User: The target is the C-terminal domain of a Hyphomicrobiales family 10 glycosyltransferase (fucosyltransferase): MTRKIVQLTSNNNLEFFFRQTPKGDGIWGDNQFDLVDGRHHADWLVAYDEPNKICETDLPRERRILFRTEPKSIKYYSADFLNQFGAVVSIDDNPSFDGQTILSQVALPWMYGLDFERPQEAYQWDALAADRAVPHKGELSVVCSTKNMNINQSRRIRFLSMLKEALGDRITLYGRGFRPIADKREAIDGYRYHLVLENNLLKDGWTEKLADPILGGVFPISAGSPNLGDYFNPEGFASIDITKPRQAVAKVLDILDRDLAMKAGAAMKENKQRLMQQNNFFSLCSRVIETIETRQGDGDFQRLERAFSFCPNRVPKWKKLCSVPKPLRPVSRKMYLSLFERQ

The starting minibinder is: MSEEEIRAFSRFLAEALRELAEFIADGEVDYEEELREMAEVLVDMGLSEEEIDRIFEYFRRGESSGRRRLTRRELRRIERELRREIRRALQ

Co-folded model of the target and the binder:
Amino acid sequence: MTRKIVQLTSNNNLEFFFRQTPKGDGIWGDNQFDLVDGRHHADWLVAYDEPNKICETDLPRERRILFRTEPKSIKYYSADFLNQFGAVVSIDDNPSFDGQTILSQVALPWMYGLDFERPQEAYQWDALAADRAVPHKGELSVVCSTKNMNINQSRRIRFLSMLKEALGDRITLYGRGFRPIADKREAIDGYRYHLVLENNLLKDGWTEKLADPILGGVFPISAGSPNLGDYFNPEGFASIDITKPRQAVAKVLDILDRDLAMKAGAAMKENKQRLMQQNNFFSLCSRVIETIETRQGDGDFQRLERAFSFCPNRVPKWKKLCSVPKPLRPVSRKMYLSLFERQ
Amino acid sequence: MSEEEIRAFSRFLAEALRELAEFIADGEVDYEEELREMAEVLVDMGLSEEEIDRIFEYFRRGESSGRRRLTRRELRRIERELRREIRRALQ
């Protein structure tokens, strides 16, 4: 077999992505993905968010792909960093980047069936694909954290409070500050619906928070990206808009009272197939490579004689300063200095 | 805050402004939006006019962040525009 070799690198632990391949081996179609941070003789390099500090490559710029995992509202990526790559996959534009931007959902590791304290017991592909009968626990669940302070977190907390008041015991809350969990299964298995509260409302911005209930075969009610229908059959999920929180609460009640999930079984199974076959990291990355090859031609490239090492993404001081949430800005100068020193 | 802490904080803010000015000079950012946001941050911190003057003193004397050298004319323009935005934000 003469598969293309794809050097995969990240400042994040990507070992758990490999659950997204049928044998856990990083093979997807014509591509072999190898998690390698040192010098590697490959056909493509794919960096997830940022390459590892020690990553080296002999590939020219046109063979380097960045998956920019955070929206611009969350993380700054400098021109000097982005321009080390020939293509950037991202949910929003890259005005300082002089290469190819490919707008798309940026795939994330699935958390369903993964307990970080017991990684050897993680659900692999076959366990993720399986239909399992599980004991009933309740009607609607949600995972929410009280940790981050920003305008989107305030909207989510306000909405969740209103929803809890309207639903009472029909909704079960999980996460830090509620019922702690080690594995998303604890908050998904046994529920008929799962409320997906995304950190952003951007087009193409859906995350593992949506993927996890799809994997669990639980009907997602999503507060997030407006274009989920570009990825999934809309009969297998529902969308709400928490910027209109009273209407969103009413819609959740309507979904539950009408039991929309009752007729959604086939669509939910279809959406699990779409996720596992078309909307995982390896399938997406393989399509990105194919897109670039179609645009550039399937020609030869010249390897660098000397290893290339990446410069890190450097967040400017004024971006760090402006990132302090407005309610915290009047706080003492000592607090501001402490916040900036942590970054 | 001690005098040393005030000086250190003013120097940090001036370095942030110098870095922003270099990005503006490169044409990499929308300077109106960035200056307005920065002015809002400075106002929200409750800085005195003396503290703002000290920040701009350091800004004028500061070293390049390594992106671009700023001319004296560019530095004066950015200071003038940012002071305008600060005054606007205080209304």

Where do they meet?

Model: The binder's first two helices cover the target's Trp318, Leu321, Tyr336 and Leu337, a hydrophobic patch bordered by Lys317, Arg329 and Arg333. All structures and binding outcomes here are computed, not measured.

User: Begin with leucine in place of the binder's Glu19, arginine in place of Asp44 and lysine in place of Met45.

Model: This step is predicted to be harmful, leaving no reliable pose. Glu19 hydrogen-bonds to the target's Lys317 backbone, which leucine's side chain cannot do. The other replacements put positive charge near target Arg329, Asp44's salt-bridge partner, and Tyr336.

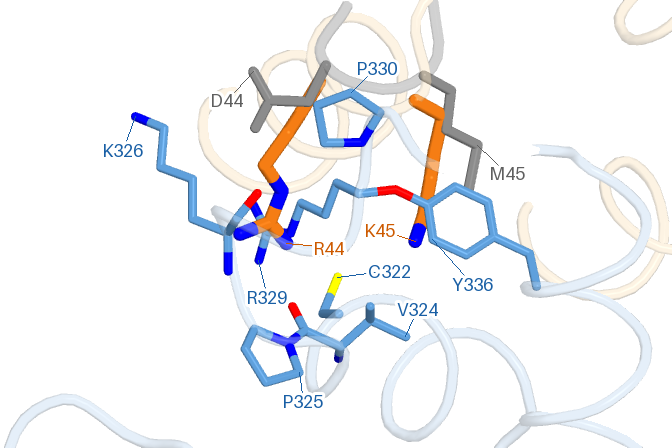
Lysine at 45 and arginine at 44, overlaid on the earlier pose near target Arg329 and Tyr336, with old side chains gray, new ones orange and target residues blue. In every panel, a dashed line is a polar contact in that particular model; the discussion ignores those that don't recur across predictions.

User: What about valine in place of Leu20 and tryptophan in place of Val41?

Model: The pair is predicted to be harmful, with binding geometry unresolved. Valine may fall short of target Trp318, while tryptophan may crowd target Leu321 and Cys322.

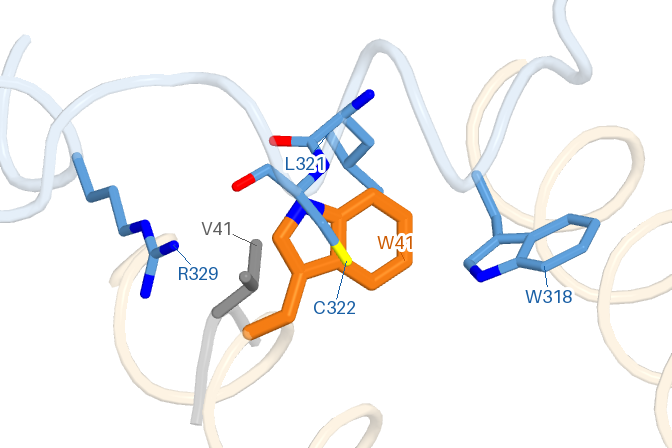
Tryptophan at 41, overlaid near target Leu321, Cys322 and Arg329.

User: Alanine in place of Phe9, isoleucine in place of Ala16 and valine in place of Phe23?

Model: These are predicted to be harmful. No dependable pose emerges, but the first helix gives up rings that cover target Tyr336, Leu337 and Pro316, probably more than isoleucine can repay.

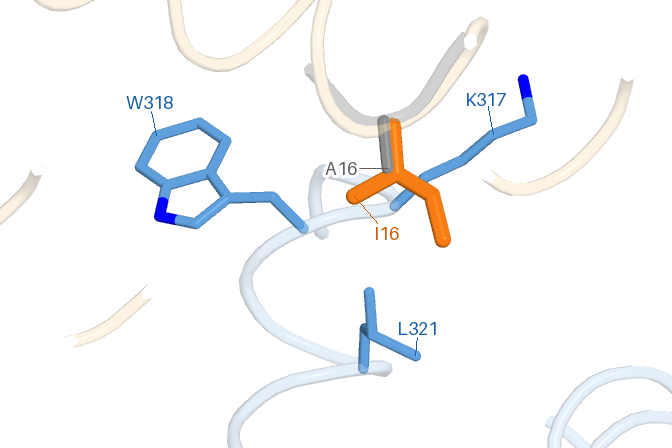
Isoleucine at 16, overlaid near target Lys317, Trp318 and Leu321.

User: Phenylalanine in place of Leu47, leucine in place of Phe56 and isoleucine in place of Leu75?

Model: The combination is predicted to be harmful, and its placement is uncertain. Contacts do not explain this: Leu47 only grazes target Arg333, and the others make no lasting contact.

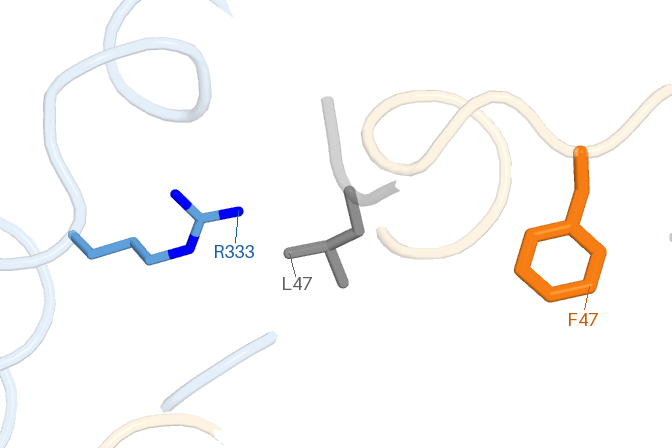
Phenylalanine at 47, overlaid near target Arg333.

User: Glutamate in place of Ile6 and glutamine in place of Glu34?

Model: This step is predicted to be helpful and becomes the working design. Glutamine still rests on target Trp318 but loses the salt bridge to Lys319, while binder Glu19 gains a hydrogen bond to that tryptophan's backbone. Position 6 stays off the interface; neither replacement can be credited alone.

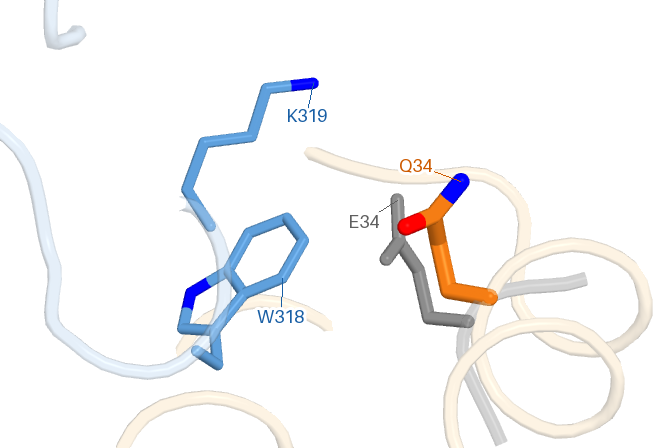
Glutamine in place of Glu34, beside target Trp318 and Lys319.

User: Valine in place of Ala8, serine in place of Glu19 and methionine in place of Val29?

Model: Together they are predicted to be very harmful, with no trustworthy pose. Serine is probably too short for Glu19's bonds to the target backbone, and methionine may disturb Val29's fit against target Trp318.

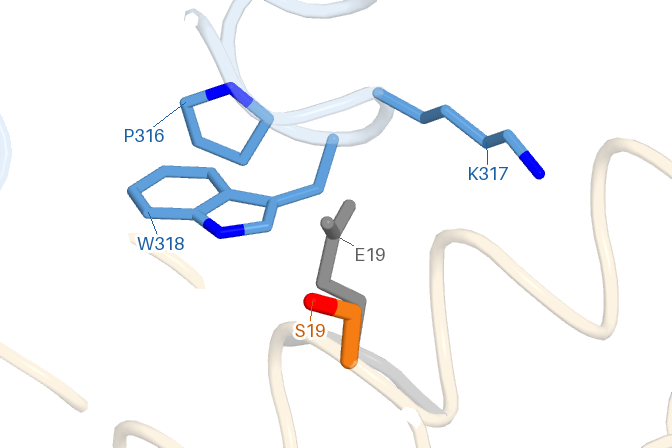
Serine at 19, overlaid near target Pro316, Lys317 and Trp318.

User: Alanine in place of Met38, lysine in place of Leu47 and isoleucine in place of Arg67?

Model: This set is predicted to be strongly harmful, and the pose becomes doubtful. Alanine may leave a gap where Met38 meets target Trp318. The other positions only brush the target, though isoleucine removes a positive charge near its Asp80.

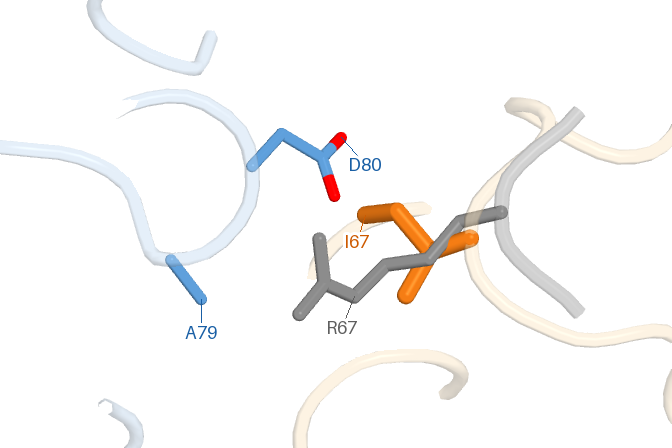
Isoleucine at 67, overlaid near target Ala79 and Asp80.

User: Arginine in place of Phe12, methionine in place of Ala16 and glutamine in place of Met45?

Model: The step is predicted to be very harmful, yielding no clear arrangement. Phe12 lies against target Leu321 and Phe340, and Met45 against Tyr336; polar replacements probably suit these hydrophobic neighbours poorly.

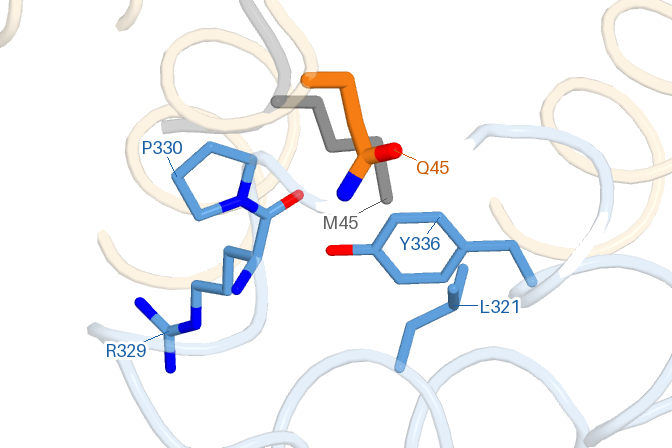
Glutamine at 45, overlaid near target Leu321 and Tyr336.

User: Tryptophan in place of Phe12, valine in place of Glu37 and tryptophan in place of Glu40?

Model: With all three, the change is predicted to be severely harmful, and docking is uncertain. The larger ring may not fit between target Leu321 and Phe340, and two acids disappear from near the target's positively charged border.

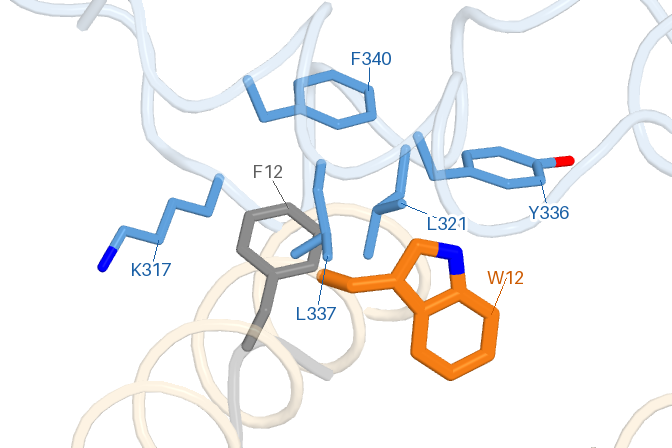
Tryptophan at 12, overlaid near target Leu321, Leu337 and Phe340.

User: Leucine in place of Ala16 and aspartate in place of Phe23?

Model: This pairing is predicted to be harmful, with no settled pose. Ala16 faces target Lys317 and Trp318, where leucine adds bulk. Aspartate substitutes a small charged group for the ring contacting target Tyr76, Pro316 and Trp318, a likely cost.

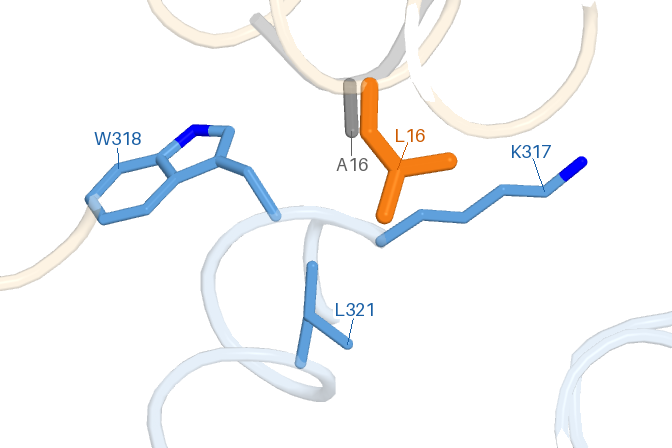
Leucine in place of Ala16, near target Lys317, Trp318 and Leu321.

User: Leucine in place of Ala16 again, with glycine in place of Gln34 and methionine in place of Glu40?

Model: These are predicted to be very helpful, and all enter the working design. Leucine keeps alanine's contacts and also reaches target Leu321, plausibly filling a hydrophobic gap. Glycine gives up contact with target Trp318, and methionine only skims Arg329. Elsewhere, binder Glu28 gains hydrogen bonds to target Tyr76 and Ala79, and binder Glu37 pairs with target Lys319. The credit is shared, but aspartate now looks the likelier problem in the previous step.

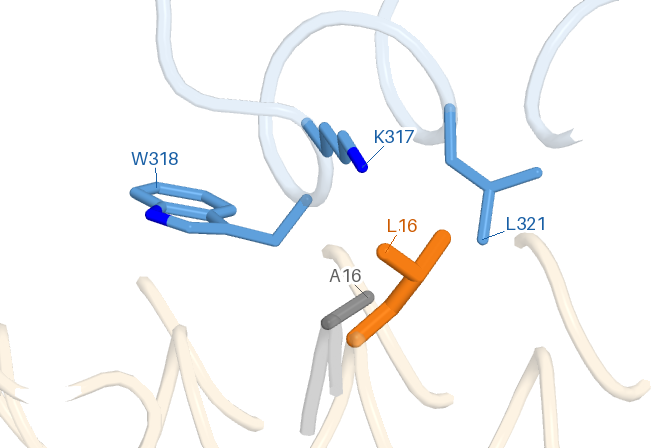
Leucine in place of Ala16, with target Lys317, Trp318 and Leu321.

User: Tryptophan in place of Phe9, histidine in place of Phe23 and tryptophan in place of Glu28?

Model: The trio is predicted to be helpful and is carried forward. Trp9 keeps phenylalanine's contacts with target Arg333, Tyr336 and Leu337. His23 retains a ring against target Pro316, reaches Tyr76 and hydrogen-bonds to Trp318. Trp28 trades glutamate's hydrogen bonds for packing against target Lys72, Tyr76, Tyr77 and Pro95, surfaces suited to a broad ring. Binder Asp26 also gains a backbone hydrogen bond to target Lys72.

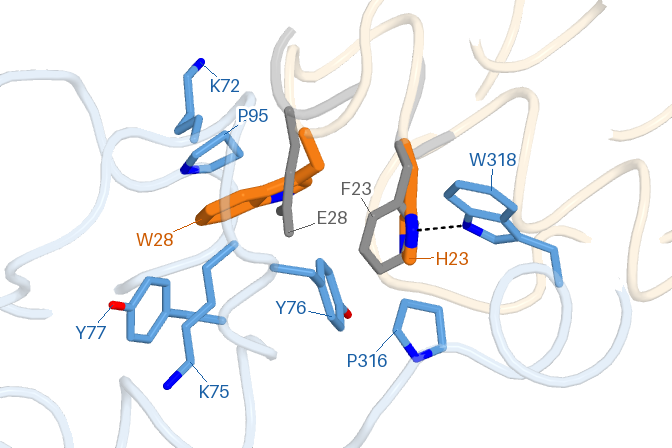
Tryptophan at 28 and histidine at 23 near target Tyr76, Pro95 and Trp318, with the old binder laid onto the new pose.

User: Alanine in place of Leu13, histidine in place of Glu19 and alanine in place of Val41?

Model: This is predicted to be very harmful, leaving the binder's position unclear. Histidine probably cannot reproduce glutamate's bonds to the target backbone, and both alanines remove hydrophobic bulk near target Leu321.

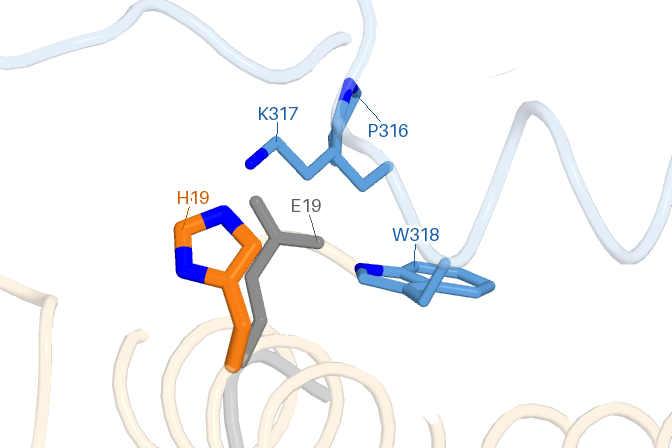
Histidine at 19, overlaid near target Pro316, Lys317 and Trp318.

User: Glycine in place of Leu20, glycine in place of Val41 and tyrosine in place of Glu51?

Model: These replacements are predicted to be highly harmful, with no credible pose. The glycines remove side chains covering target Trp318 and Leu321 and may loosen both helices. Tyrosine cannot keep the salt bridge to target Arg333.

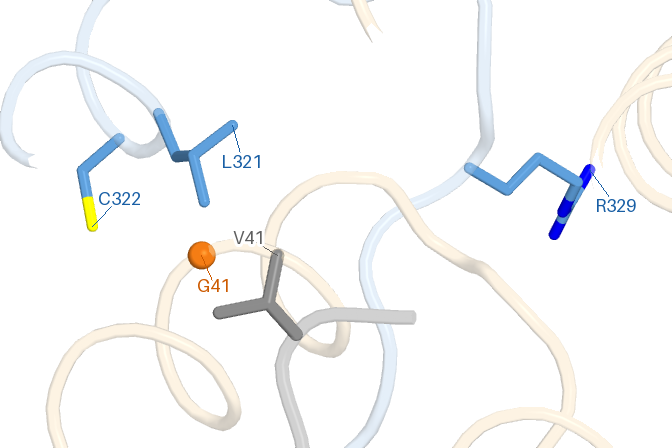
Glycine in place of Val41, near target Leu321, Cys322 and Arg329.

User: Phenylalanine in place of Leu16, phenylalanine in place of Glu19 and glutamine in place of Glu37?

Model: The result is predicted to be very harmful, and the geometry is unreliable. The rings may crowd target Lys317 and Trp318, and phenylalanine cannot accept Glu19's hydrogen bonds. Glutamine removes a charge beside target Cys322.

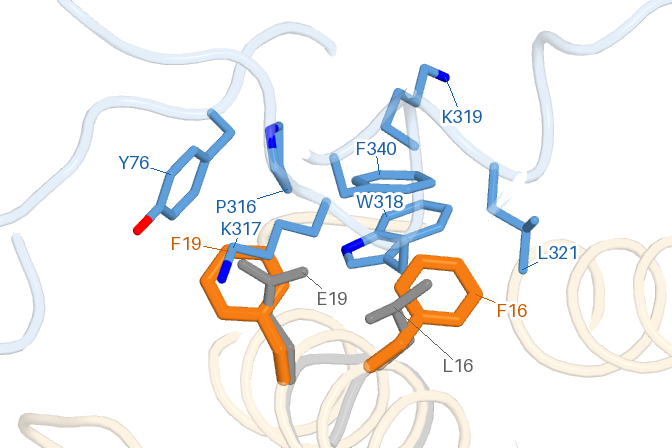
Phenylalanines at 16 and 19, overlaid near target Lys317, Trp318 and Leu321.

User: Serine in place of Met1, leucine in place of Trp9 and proline in place of Trp28?

Model: This step is predicted to be strongly harmful, with no convincing pose. Smaller side chains probably cover less at both ends of the interface, around target Arg333 and Tyr76.

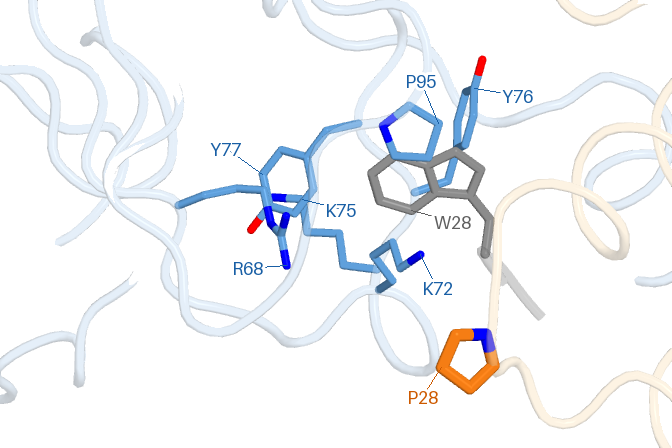
Proline at 28, overlaid near target Lys72, Tyr76, Tyr77 and Pro95.

User: Which design is best overall?

Model: The working design carrying Glu6, Trp9, Leu16, His23, Trp28, Gly34 and Met40 is predicted to be far better than the start, with a confidently modelled interface.

Its sequence is: MSEEEERAWSRFLAELLRELAEHIADGWVDYEEGLREMAMVLVDMGLSEEEIDRIFEYFRRGESSGRRRLTRRELRRIERELRREIRRALQ

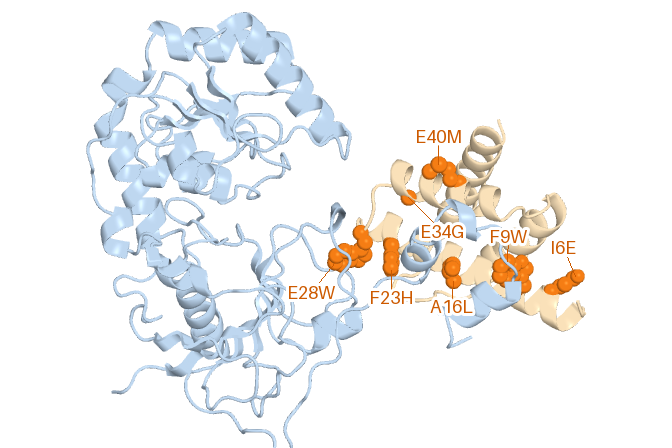
The final complex, with the target pale blue, the binder pale orange and side chains differing from the start as orange spheres.

User: What does this target want from a binder?

Model: Every step combines replacements, so preferences at single positions are inferences. The predictions favor hydrophobic cover over target Trp318 and Leu321, from binder Leu16, Leu20, Val29, Met38 and Val41. They favor aromatic rings at binder positions 9 and 12 against target Leu337, Met45 on target Tyr336, and tryptophan at 28 against target Tyr76 and Pro95.

Among polar contacts, they favor binder Glu19 on the target's Lys317 and Trp318 backbone and His23 bonding to target Trp318. Binder Asp44, Glu51 and Arg67 pair with target Arg329, Arg333 and Asp80, respectively.

They disfavor replacing the binder's Glu19, shrinking its rings at 9 and 28, making 12 or 45 polar, shortening Leu20, and making Val41 much larger or smaller.